# Shaping a minibinder against the protease Prp

The target was the ribosomal processing cysteine protease Prp from Spirochaetota, possibly a single domain of it.

Target sequence: MIKVIFIKKEKCNSTYAYNFIEISGHASYNSNISLPCAAISFLIQSVSGFLKLHNIEACQDDGDTCSFNLDKLKQFDPDLVDYFVFSLKLIARDFPDDINIIY

Starting minibinder, 84 residues: MSKEGIIALLDFRDKYIKYLSPEPIISYAQLLIAAAKHGFISKKQKKKLKRILKKLKKIENKSKYKKIVKALIKELEKILKKLD

Predicted structure:
């Protein structure tokens, strides 16, 4: 079961917004990886790799859980944020039994 | 719907991935193989398969992922044969 958690870290006087995404349960290095795991893992590695190439510290990965700071991502590339969030939701819609989105 | 999502994700690579490490390459190969098992891969993806296969062969003997890279190469070669 893949978990995608949208985390709202609001400060005083802040409007309601999602600030972080945490993703877990997707890591696997085998040739029989399931399609939903492969799709989520590819999306994560694509975005994290691009951020690392540009020295943007907006992603932390402890090997099982990957966390994305959406505020830092938006400052770097707001279109990337939109594409990342859209892609996560699209994959989760196609695999509702394998991916649990938590708000 | 699943097919459109997977194709869009494959196209995402060309805009947002420049990678020098094995992990993005491995993830791409895993996705191609999983998508192929679901019948989503056609001749339209042949260039992508060949490119990823070439990249996997470059990292095969240099990576702590040697075992999985060898397995991915075998699977991608099988898929390419079926597209010919």
């Amino acid at each position: 079961m893949i978990k995608v958690i949208f985390i709202k870290k609001e400060k005083c006087n802040s409007t309601y917004a999602y600030n972080f995404i945490e993703i877990s349960g997707h890591a696997s290095y085998n040739s029989n990886i399931s399609l939903p795991c492969a799709a989520i893992s590819f999306l994560i590695q694509s975005v994290s790799g691009f951020l690392k190439l540009h020295n943007i510290e907006a992603c932390q990965d402890d090997g099982d859980t990957c966390s994305f700071n959406l505020d830092k991502l938006k400052q770097f590339d707001p279109d990337l944020v939109d594409y990342f969030v859209f892609s996560l939701k699209l994959i989760a819609r196609d695999f509702p039994d394998d991916i649990n989105i938590i708000y | 719907m699943s097919k459109e999502g997977i194709i869009a994700l494959l196209d995402f690579r060309d805009k947002y991935i420049k990678y020098l490490s094995p992990e993005p390459i491995i993830s791409y190969a895993q996705l191609l193989i999983a998508a192929a098992k679901h019948g989503f891969i056609s001749k339209k993806q042949k260039k992508k398969l060949k490119r990823i296969l070439k990249k996997l062969k470059k990292i095969e003997n240099k990576s702590k992922y040697k075992k999985i890279v060898k397995a991915l190469i075998k699977e991608l070669e099988k898929i390419l044969k079926k597209l010919d």

The site on the target combined a largely hydrophobic helical surface, including Leu35, Ala38, Ala39, Phe42, Phe50 and Tyr83, with a more polar loop from Ser28 to Ser34. The binder met it mainly through helices 1 and 2, with help from helix 4. All structures and effects on binding here are a prediction model's presumably reasonable guesses, not measurements. Each variant was made from, and compared with, the best design so far, called the baseline.

## 1. L10R

Binder Leu10, in helix 1, only grazed target Phe42. With arginine there, the variant was predicted to bind worse. No reliable pose emerged, so the cause was uncertain, though a charge may have been unwelcome beside this hydrophobic surface.

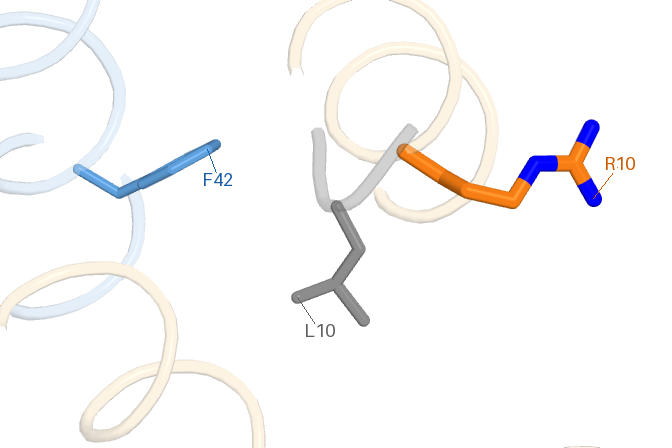
L10R beside target Phe42, with the old side chain in gray, the new one in orange and the target in blue. Each close-up shows one of several predicted models, with close polar atoms joined by dashes; only those that persist from model to model count as bonds in the text.

## 2. Y16Q, E23P, K44T, E75K

Binder Tyr16, in helix 1, rested against target Phe50, Leu80 and Tyr83. Binder Glu23 and Glu75 hardly reached the target, and loop residue Lys44 made no lasting contact. This variant came out far behind in the prediction and could not be placed with confidence. Losing the aromatic ring was a plausible cause, but the mutations were not separated.

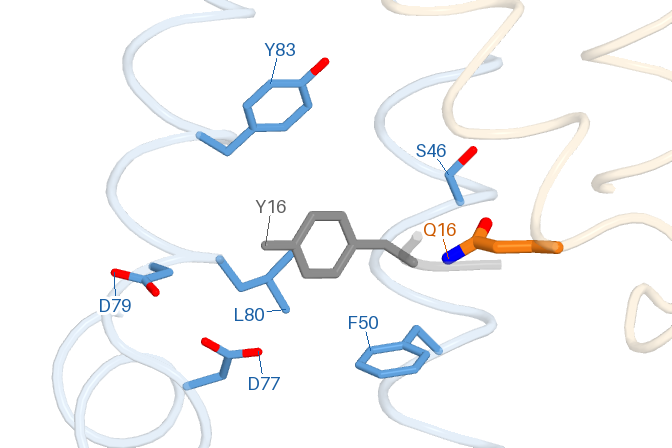
Y16Q, laid onto the baseline's pose, near target Phe50, Leu80 and Tyr83.

## 3. F12L, K18M, E23S, A35R

In the binder's helix 1, Phe12 touched target Ser46 and Tyr83, and Lys18 touched target Leu53. Its helix 2 residues Glu23 and Ala35 made only marginal contact. The combination was predicted to bind far worse and gave no dependable pose. Shrinking Phe12, or bringing an arginine close to target Leu35, may have spoiled hydrophobic packing.

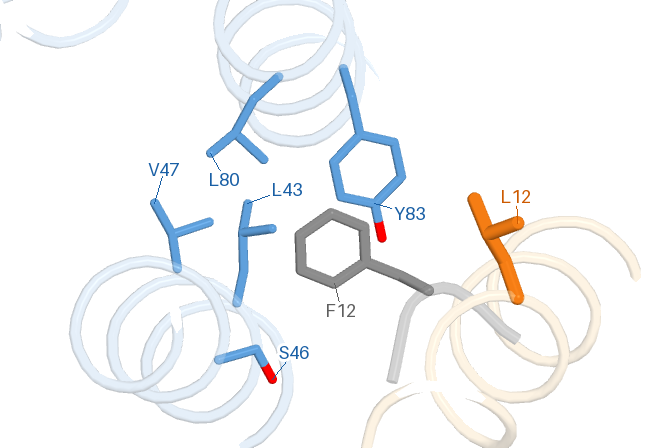
F12L among target Leu43, Ser46, Val47, Leu80 and Tyr83.

## 4. A34Y

Binder Ala34, in helix 2, set its methyl group against target Leu35. Tyrosine came out behind in the prediction. The resulting complex was too uncertain to read, but the ring probably needed more room than this spot offered.

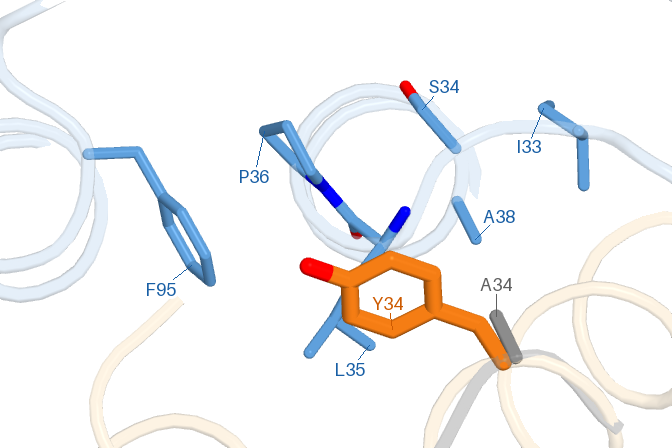
A34Y, laid onto the baseline's pose, near target Ile33, Ser34, Leu35 and Ala38.

## 5. S2R, S27M, I33A, A35F

Binder Ser27, in helix 2, lay against target Phe42 and Gln45. Binder Ser2, Ile33 and Ala35 merely brushed target Asp94, Ser31 and Leu35, respectively. The variant was predicted to bind worse, and its placement was unclear. Crowding by methionine or phenylalanine was one possible explanation.

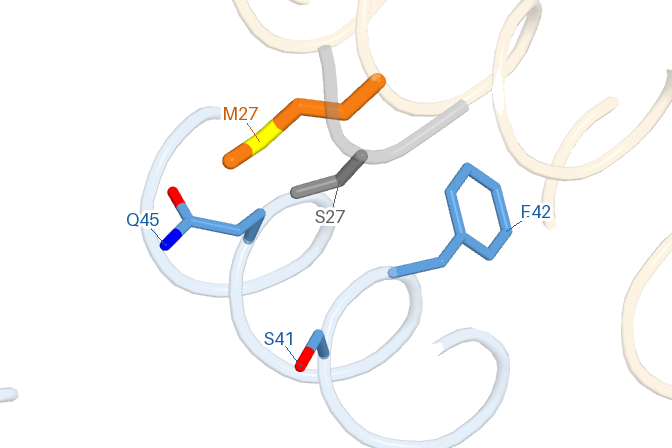
S27M next to target Ser41, Phe42 and Gln45.

## 6. L9W, Q30E, K37P, F40M

Binder Leu9 contacted target Ala39 and Phe42, and binder Phe40 met target Leu35. From helix 2, Gln30 hydrogen-bonded to the backbone of target Ser28 and Asn30, and Lys37 to target Asn32. Changing all four put the variant far behind in the prediction, without a trustworthy pose. There were several suspects: tryptophan is bulky, charged glutamate cannot donate side-chain hydrogen bonds, and proline tends to break a helix.

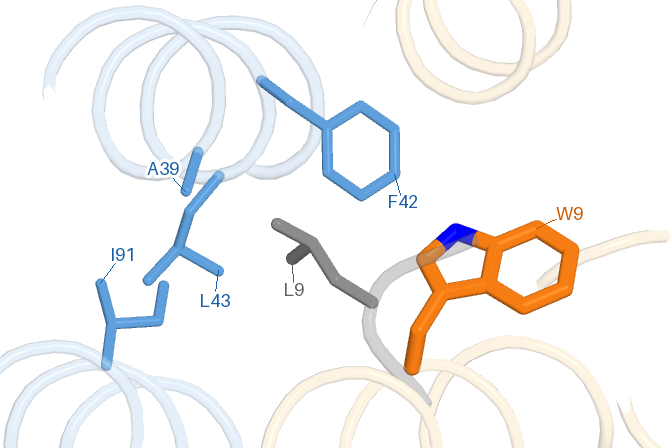
L9W among target Ala39, Phe42, Leu43 and Ile91.

## 7. R13G

Binder Arg13, in helix 1, leaned on target Phe42. The glycine variant was predicted to bind far better and became the baseline.

Gly13 scarcely touched Phe42, and binder Tyr16 lost contact with target Leu80, but the start of helix 1 made new bonds. Binder Glu4 formed a salt bridge with target Arg93, and the backbones of binder Glu4 and Gly5 hydrogen-bonded to target Asp94. Removing a long, charged side chain probably let the helix settle differently, so that the benefit appeared some distance from the mutation.

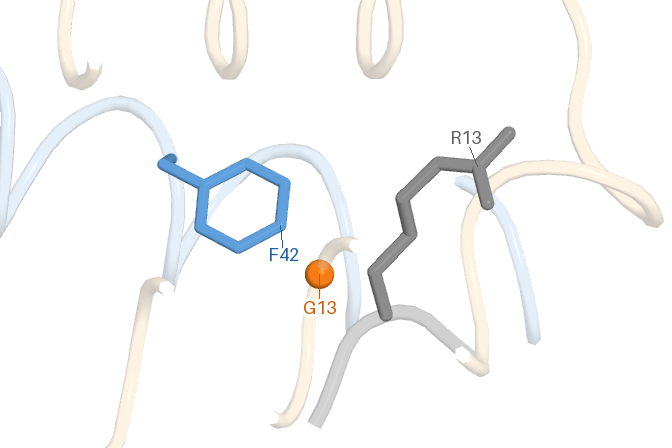
R13G beside target Phe42.

## 8. F40W

Binder Phe40, in the loop after helix 2, sat against target Leu35. Tryptophan came out far behind in the prediction.

The larger ring still met Leu35, and some contacts appeared elsewhere, including a bond from the binder's Ser2 backbone to target Asp94. However, binder Glu4 and Gly5 lost their bonds to target Arg93 and Asp94. The added bulk may have shifted helix 1.

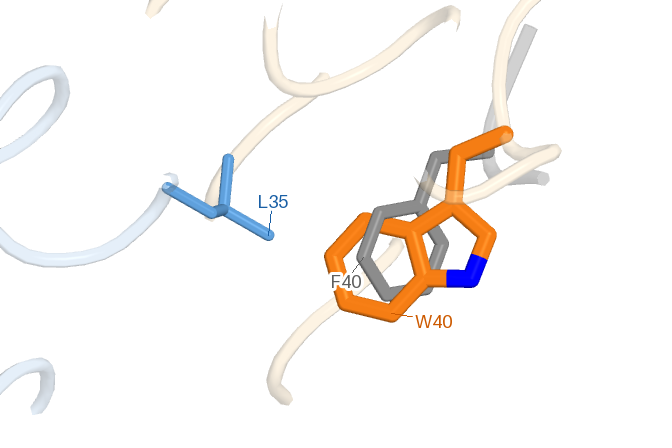
F40W against target Leu35.

## 9. M1L, L31W, I68T, L72D

Binder Leu31, in helix 2, fitted against target Ala38, Ala39 and Phe42. In helix 4, Ile68 covered target Tyr29 through Ser31, and Leu72 touched target Ser31. Binder Met1 had no stable partner. This set was predicted to bind far worse, and no credible complex resulted. Tryptophan may have overfilled the space over the alanines, or the polar replacements may have loosened helix 4.

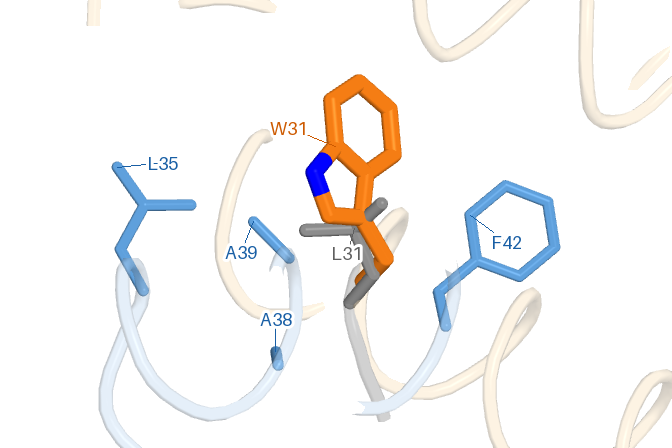
L31W facing target Leu35, Ala38, Ala39 and Phe42.

## 10. E23A

In this baseline, binder Glu23, early in helix 2, lay against target Tyr29. The alanine variant came out behind in the prediction.

Ala23 only skimmed target Gln45. Binder Gln30 also lost touch with target Tyr29, and binder Glu4 gave up its bonds to target Arg93 and Asp94. A longer side chain presumably helped seat the binder against the loop.

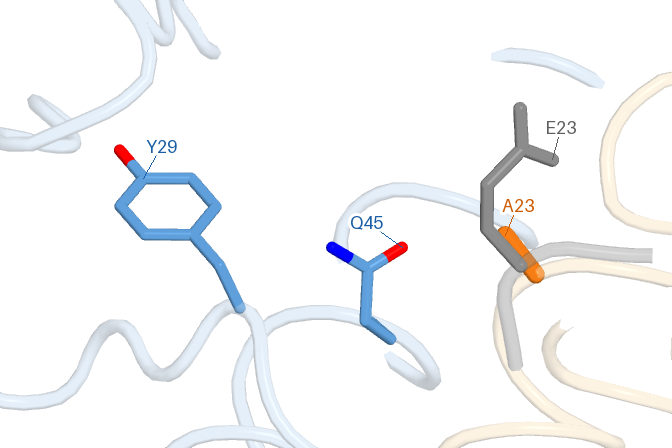
E23A near target Tyr29 and Gln45.

## 11. P24L

Binder Pro24, near the start of helix 2, contacted target Gln45. With leucine, the design was predicted to bind far worse.

Leu24 reached target Phe42, Gln45 and Ser46, but binder Phe12 left target Tyr83 and binder Ser27 left target Gln45. Proline is compact and suits a helix's first turn, so its replacement may have disturbed the surrounding fit.

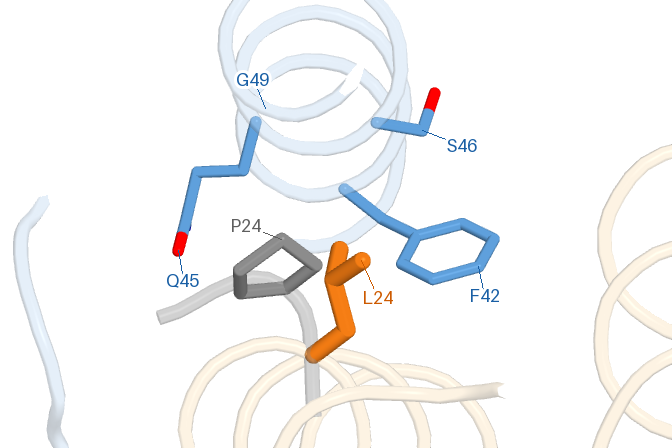
P24L alongside target Phe42, Gln45, Ser46 and Gly49.

## 12. K3R, E23Q, Y28S, L31T

Binder Lys3 bonded to the backbone of target Asp94 and touched target Phe95, while binder Glu23 met target Tyr29. Binder Tyr28 and Leu31 both pressed on target Phe42, with Leu31 also covering target Ala38 and Ala39. In the prediction, the variant fell far behind.

Ser28 still touched Phe42, but Thr31 kept only Ala38, hydrogen-bonding to its backbone. Gln23 moved to target Gln45, Arg3 disengaged, and the bonds from binder Glu4 and Gly5 vanished. Reduced hydrophobic cover over Phe42 likely contributed.

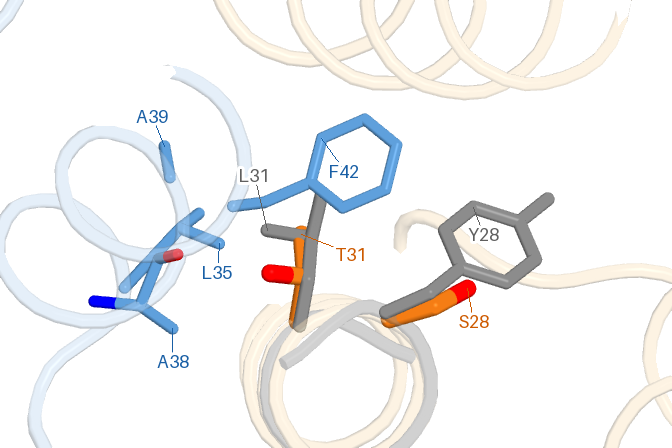
L31T and Y28S opposite target Leu35, Ala38, Ala39 and Phe42.

## 13. Y65R

Binder Tyr65, in the loop before helix 4, rested on target Tyr29. The arginine variant was predicted to bind far worse. It had no well-defined pose, which suggested that the pairing of aromatic rings helped anchor this edge of the interface.

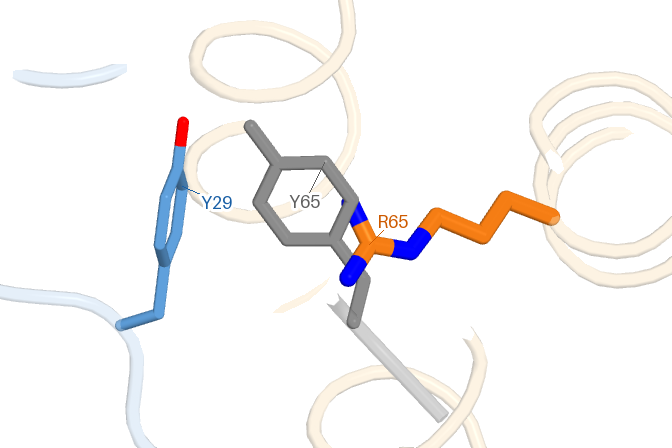
Y65R, laid onto the baseline's pose, beside target Tyr29.

## 14. P24Q

Binder Pro24, lying against target Gln45, was this time changed to glutamine. The variant came out far behind in the prediction.

Gln24 kept that contact and added a hydrogen bond to the Gln45 backbone. Yet binder Ile26 lost target Tyr29, and binder Glu4 and Gly5 lost their backbone bonds to target Asp94. Since greasy and polar replacements both fared badly, proline's small size or rigidity probably mattered.

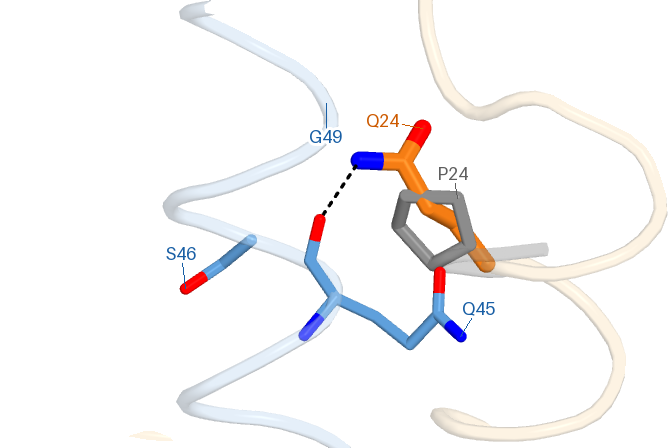
P24Q near target Gln45, Ser46 and Gly49.

## 15. M1Q, S2P, G5N, G13N

At the binder's N-terminus, Met1 had no steady partner, Ser2 grazed target Arg93 and Asp94, and Gly5 bonded through its backbone to Asp94. Binder Gly13 made little contact with target Phe42. Together, the mutations were predicted to bind far better, and all four entered the baseline.

Asn5 hydrogen-bonded to target Asp94 and touched target Leu90. Asn13 lay against target Phe42 and hydrogen-bonded to target Tyr83. Pro2 rested on Asp94, which Gln1 only brushed. Binder Gln30 regained its bond to the backbone of target Ser28, while binder Glu4 lost its salt bridge and backbone bond.

Asparagine may have been short enough to fit where arginine had not, and proline may have steadied the start of helix 1, but no mutation could be credited alone.

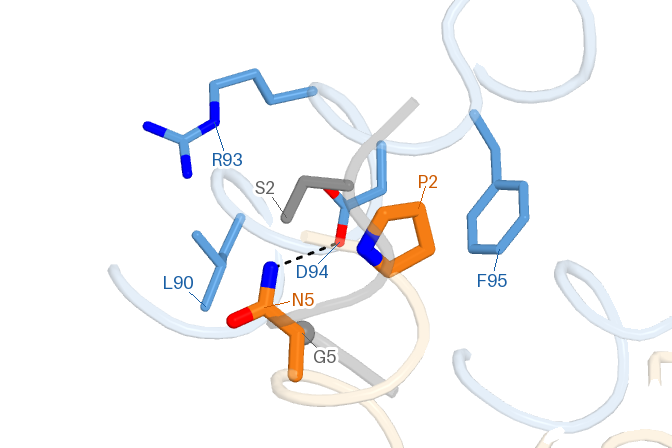
G5N and S2P near target Leu90, Arg93, Asp94 and Phe95.

## 16. P2M, L10D, L31I, A35G

Binder Pro2 touched target Asp94, and binder Leu31 covered target Ala38, Ala39 and Phe42. Binder Leu10 and Ala35 lay at the interface's margin. The result was far behind in the prediction, with no reliable placement. Aspartate and glycine are relatively poor mid-helix residues, so the binder's own fold may have suffered.

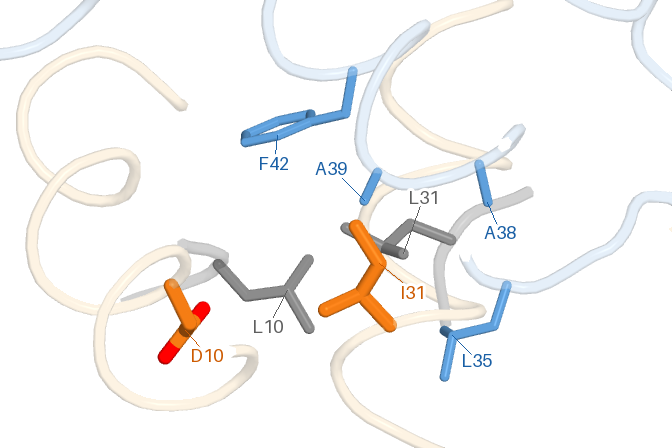
L31I and L10D with target Leu35, Ala38, Ala39 and Phe42.

## 17. L9I

Binder Leu9, in helix 1, nestled against target Ala39 and Phe42. With its isomer isoleucine, the variant was predicted to bind far worse.

Ile9 kept Phe42 but traded Ala39 for target Ile91, and binder Leu20 lost target Gly49. Isoleucine branches closer to the backbone, so shape, beyond hydrophobicity alone, seemed to count here.

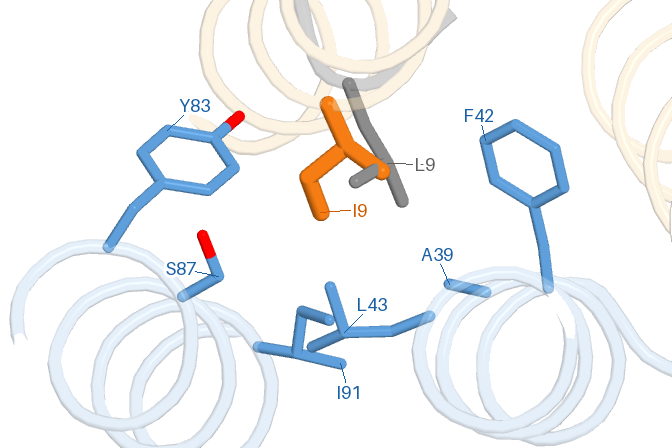
L9I among target Ala39, Phe42, Leu43, Tyr83 and Ile91.

## 18. Q1L, Q30M, I33V, L72N

Binder Gln30 hydrogen-bonded to the backbone of target Ser28 and Asn30, and binder Leu72 touched target Ser31. The binder's Gln1 and Ile33 made only glancing contacts. This variant came out far behind in the prediction, and its pose was unresolved. Methionine cannot reproduce glutamine's hydrogen bonds, a likely cost, though the polar Asn72 could also have contributed.

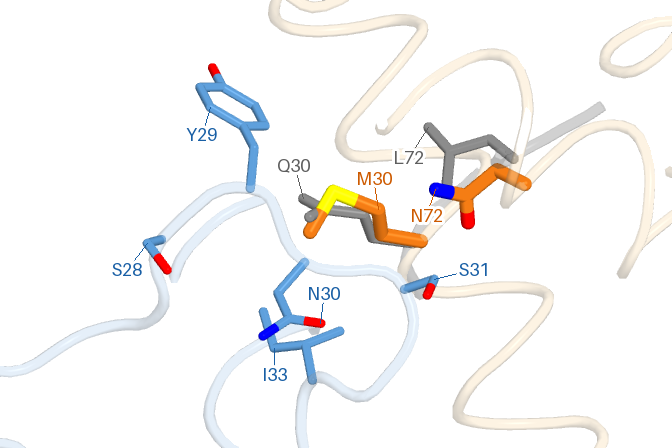
Q30M and L72N along target Ser28, Tyr29, Asn30, Ser31 and Ile33.

## 19. Y16F, E23N, S27Q, I68L

Binder Tyr16 touched target Phe50, binder Glu23 and Ser27 shared target Gln45, and Ser27 also met target Phe42. Binder Ile68 covered target Tyr29 through Ser31. The variant was predicted to bind worse.

Leu68 preserved the loop contacts, and Gln27 added target Ser41 and a hydrogen bond to target Tyr29. However, Phe16 lost steady contact, Asn23 hardly reached Gln45, and binder Asn13 and Gln30 lost their bonds to target Tyr83 and Ser28, respectively. The local gains apparently did not offset these losses.

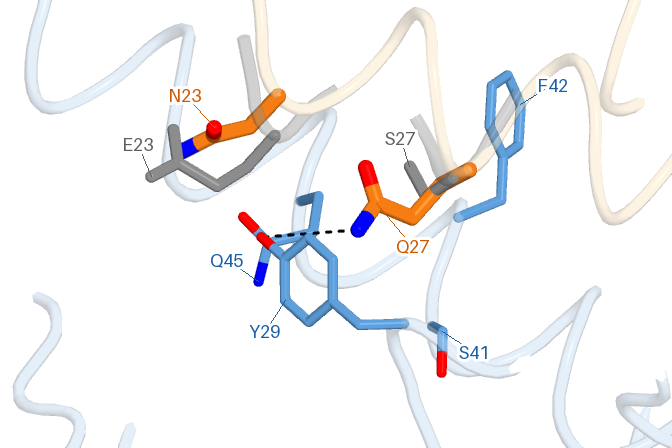
S27Q and E23N near target Tyr29, Ser41, Phe42 and Gln45.

## The final design

Variant 15 was the best overall and was predicted to bind far better than the start, with a confidently modelled interface. Its net mutations were M1Q, S2P, G5N and R13N, the last reached by way of glycine.

Final sequence: QPKENIIALLDFNDKYIKYLSPEPIISYAQLLIAAAKHGFISKKQKKKLKRILKKLKKIENKSKYKKIVKALIKELEKILKKLD

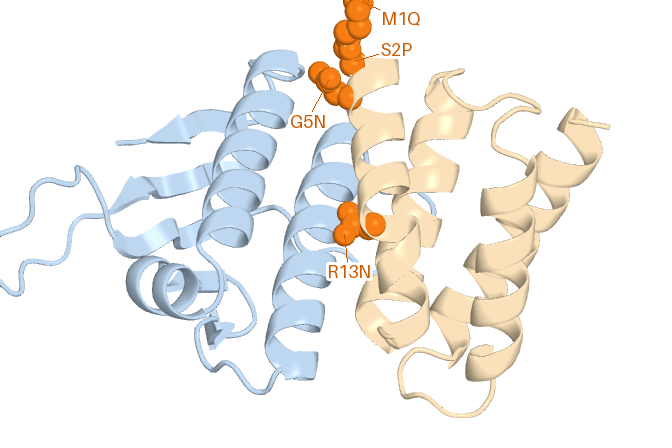
The final complex, with the target in pale blue, the binder in pale orange and the side chains that differ from the start as orange spheres.

## What this target wants from a binder

The predictions favored closely fitted hydrophobic side chains at the center: binder Leu9 and Leu31 over target Ala39 and Phe42, and a small Ala34 and an aromatic Phe40 against target Leu35. Single mutations supported Leu9, Ala34 and Phe40. The case for Leu31, and for the binder's aromatic Phe12, Tyr16 and Tyr28, rested on combined changes.

Along the target's loop, they favored an aromatic binder Tyr65 on target Tyr29 and, less certainly, the amide of binder Gln30 bonding to backbone, with hydrophobic Ile68 and Leu72 alongside. Near target Gln45, binder Glu23 and a compact Pro24 fared best. In helix 1, the favored combination placed Pro2 and Asn5 against target Asp94, and a short, neutral Asn13 against target Phe42 and Tyr83.

The predictions argued against arginine at binder positions 10, 13 and 65, added bulk at 24, 34 and 40, and isoleucine at 9. A new local contact was generally not favored when it cost the fit elsewhere.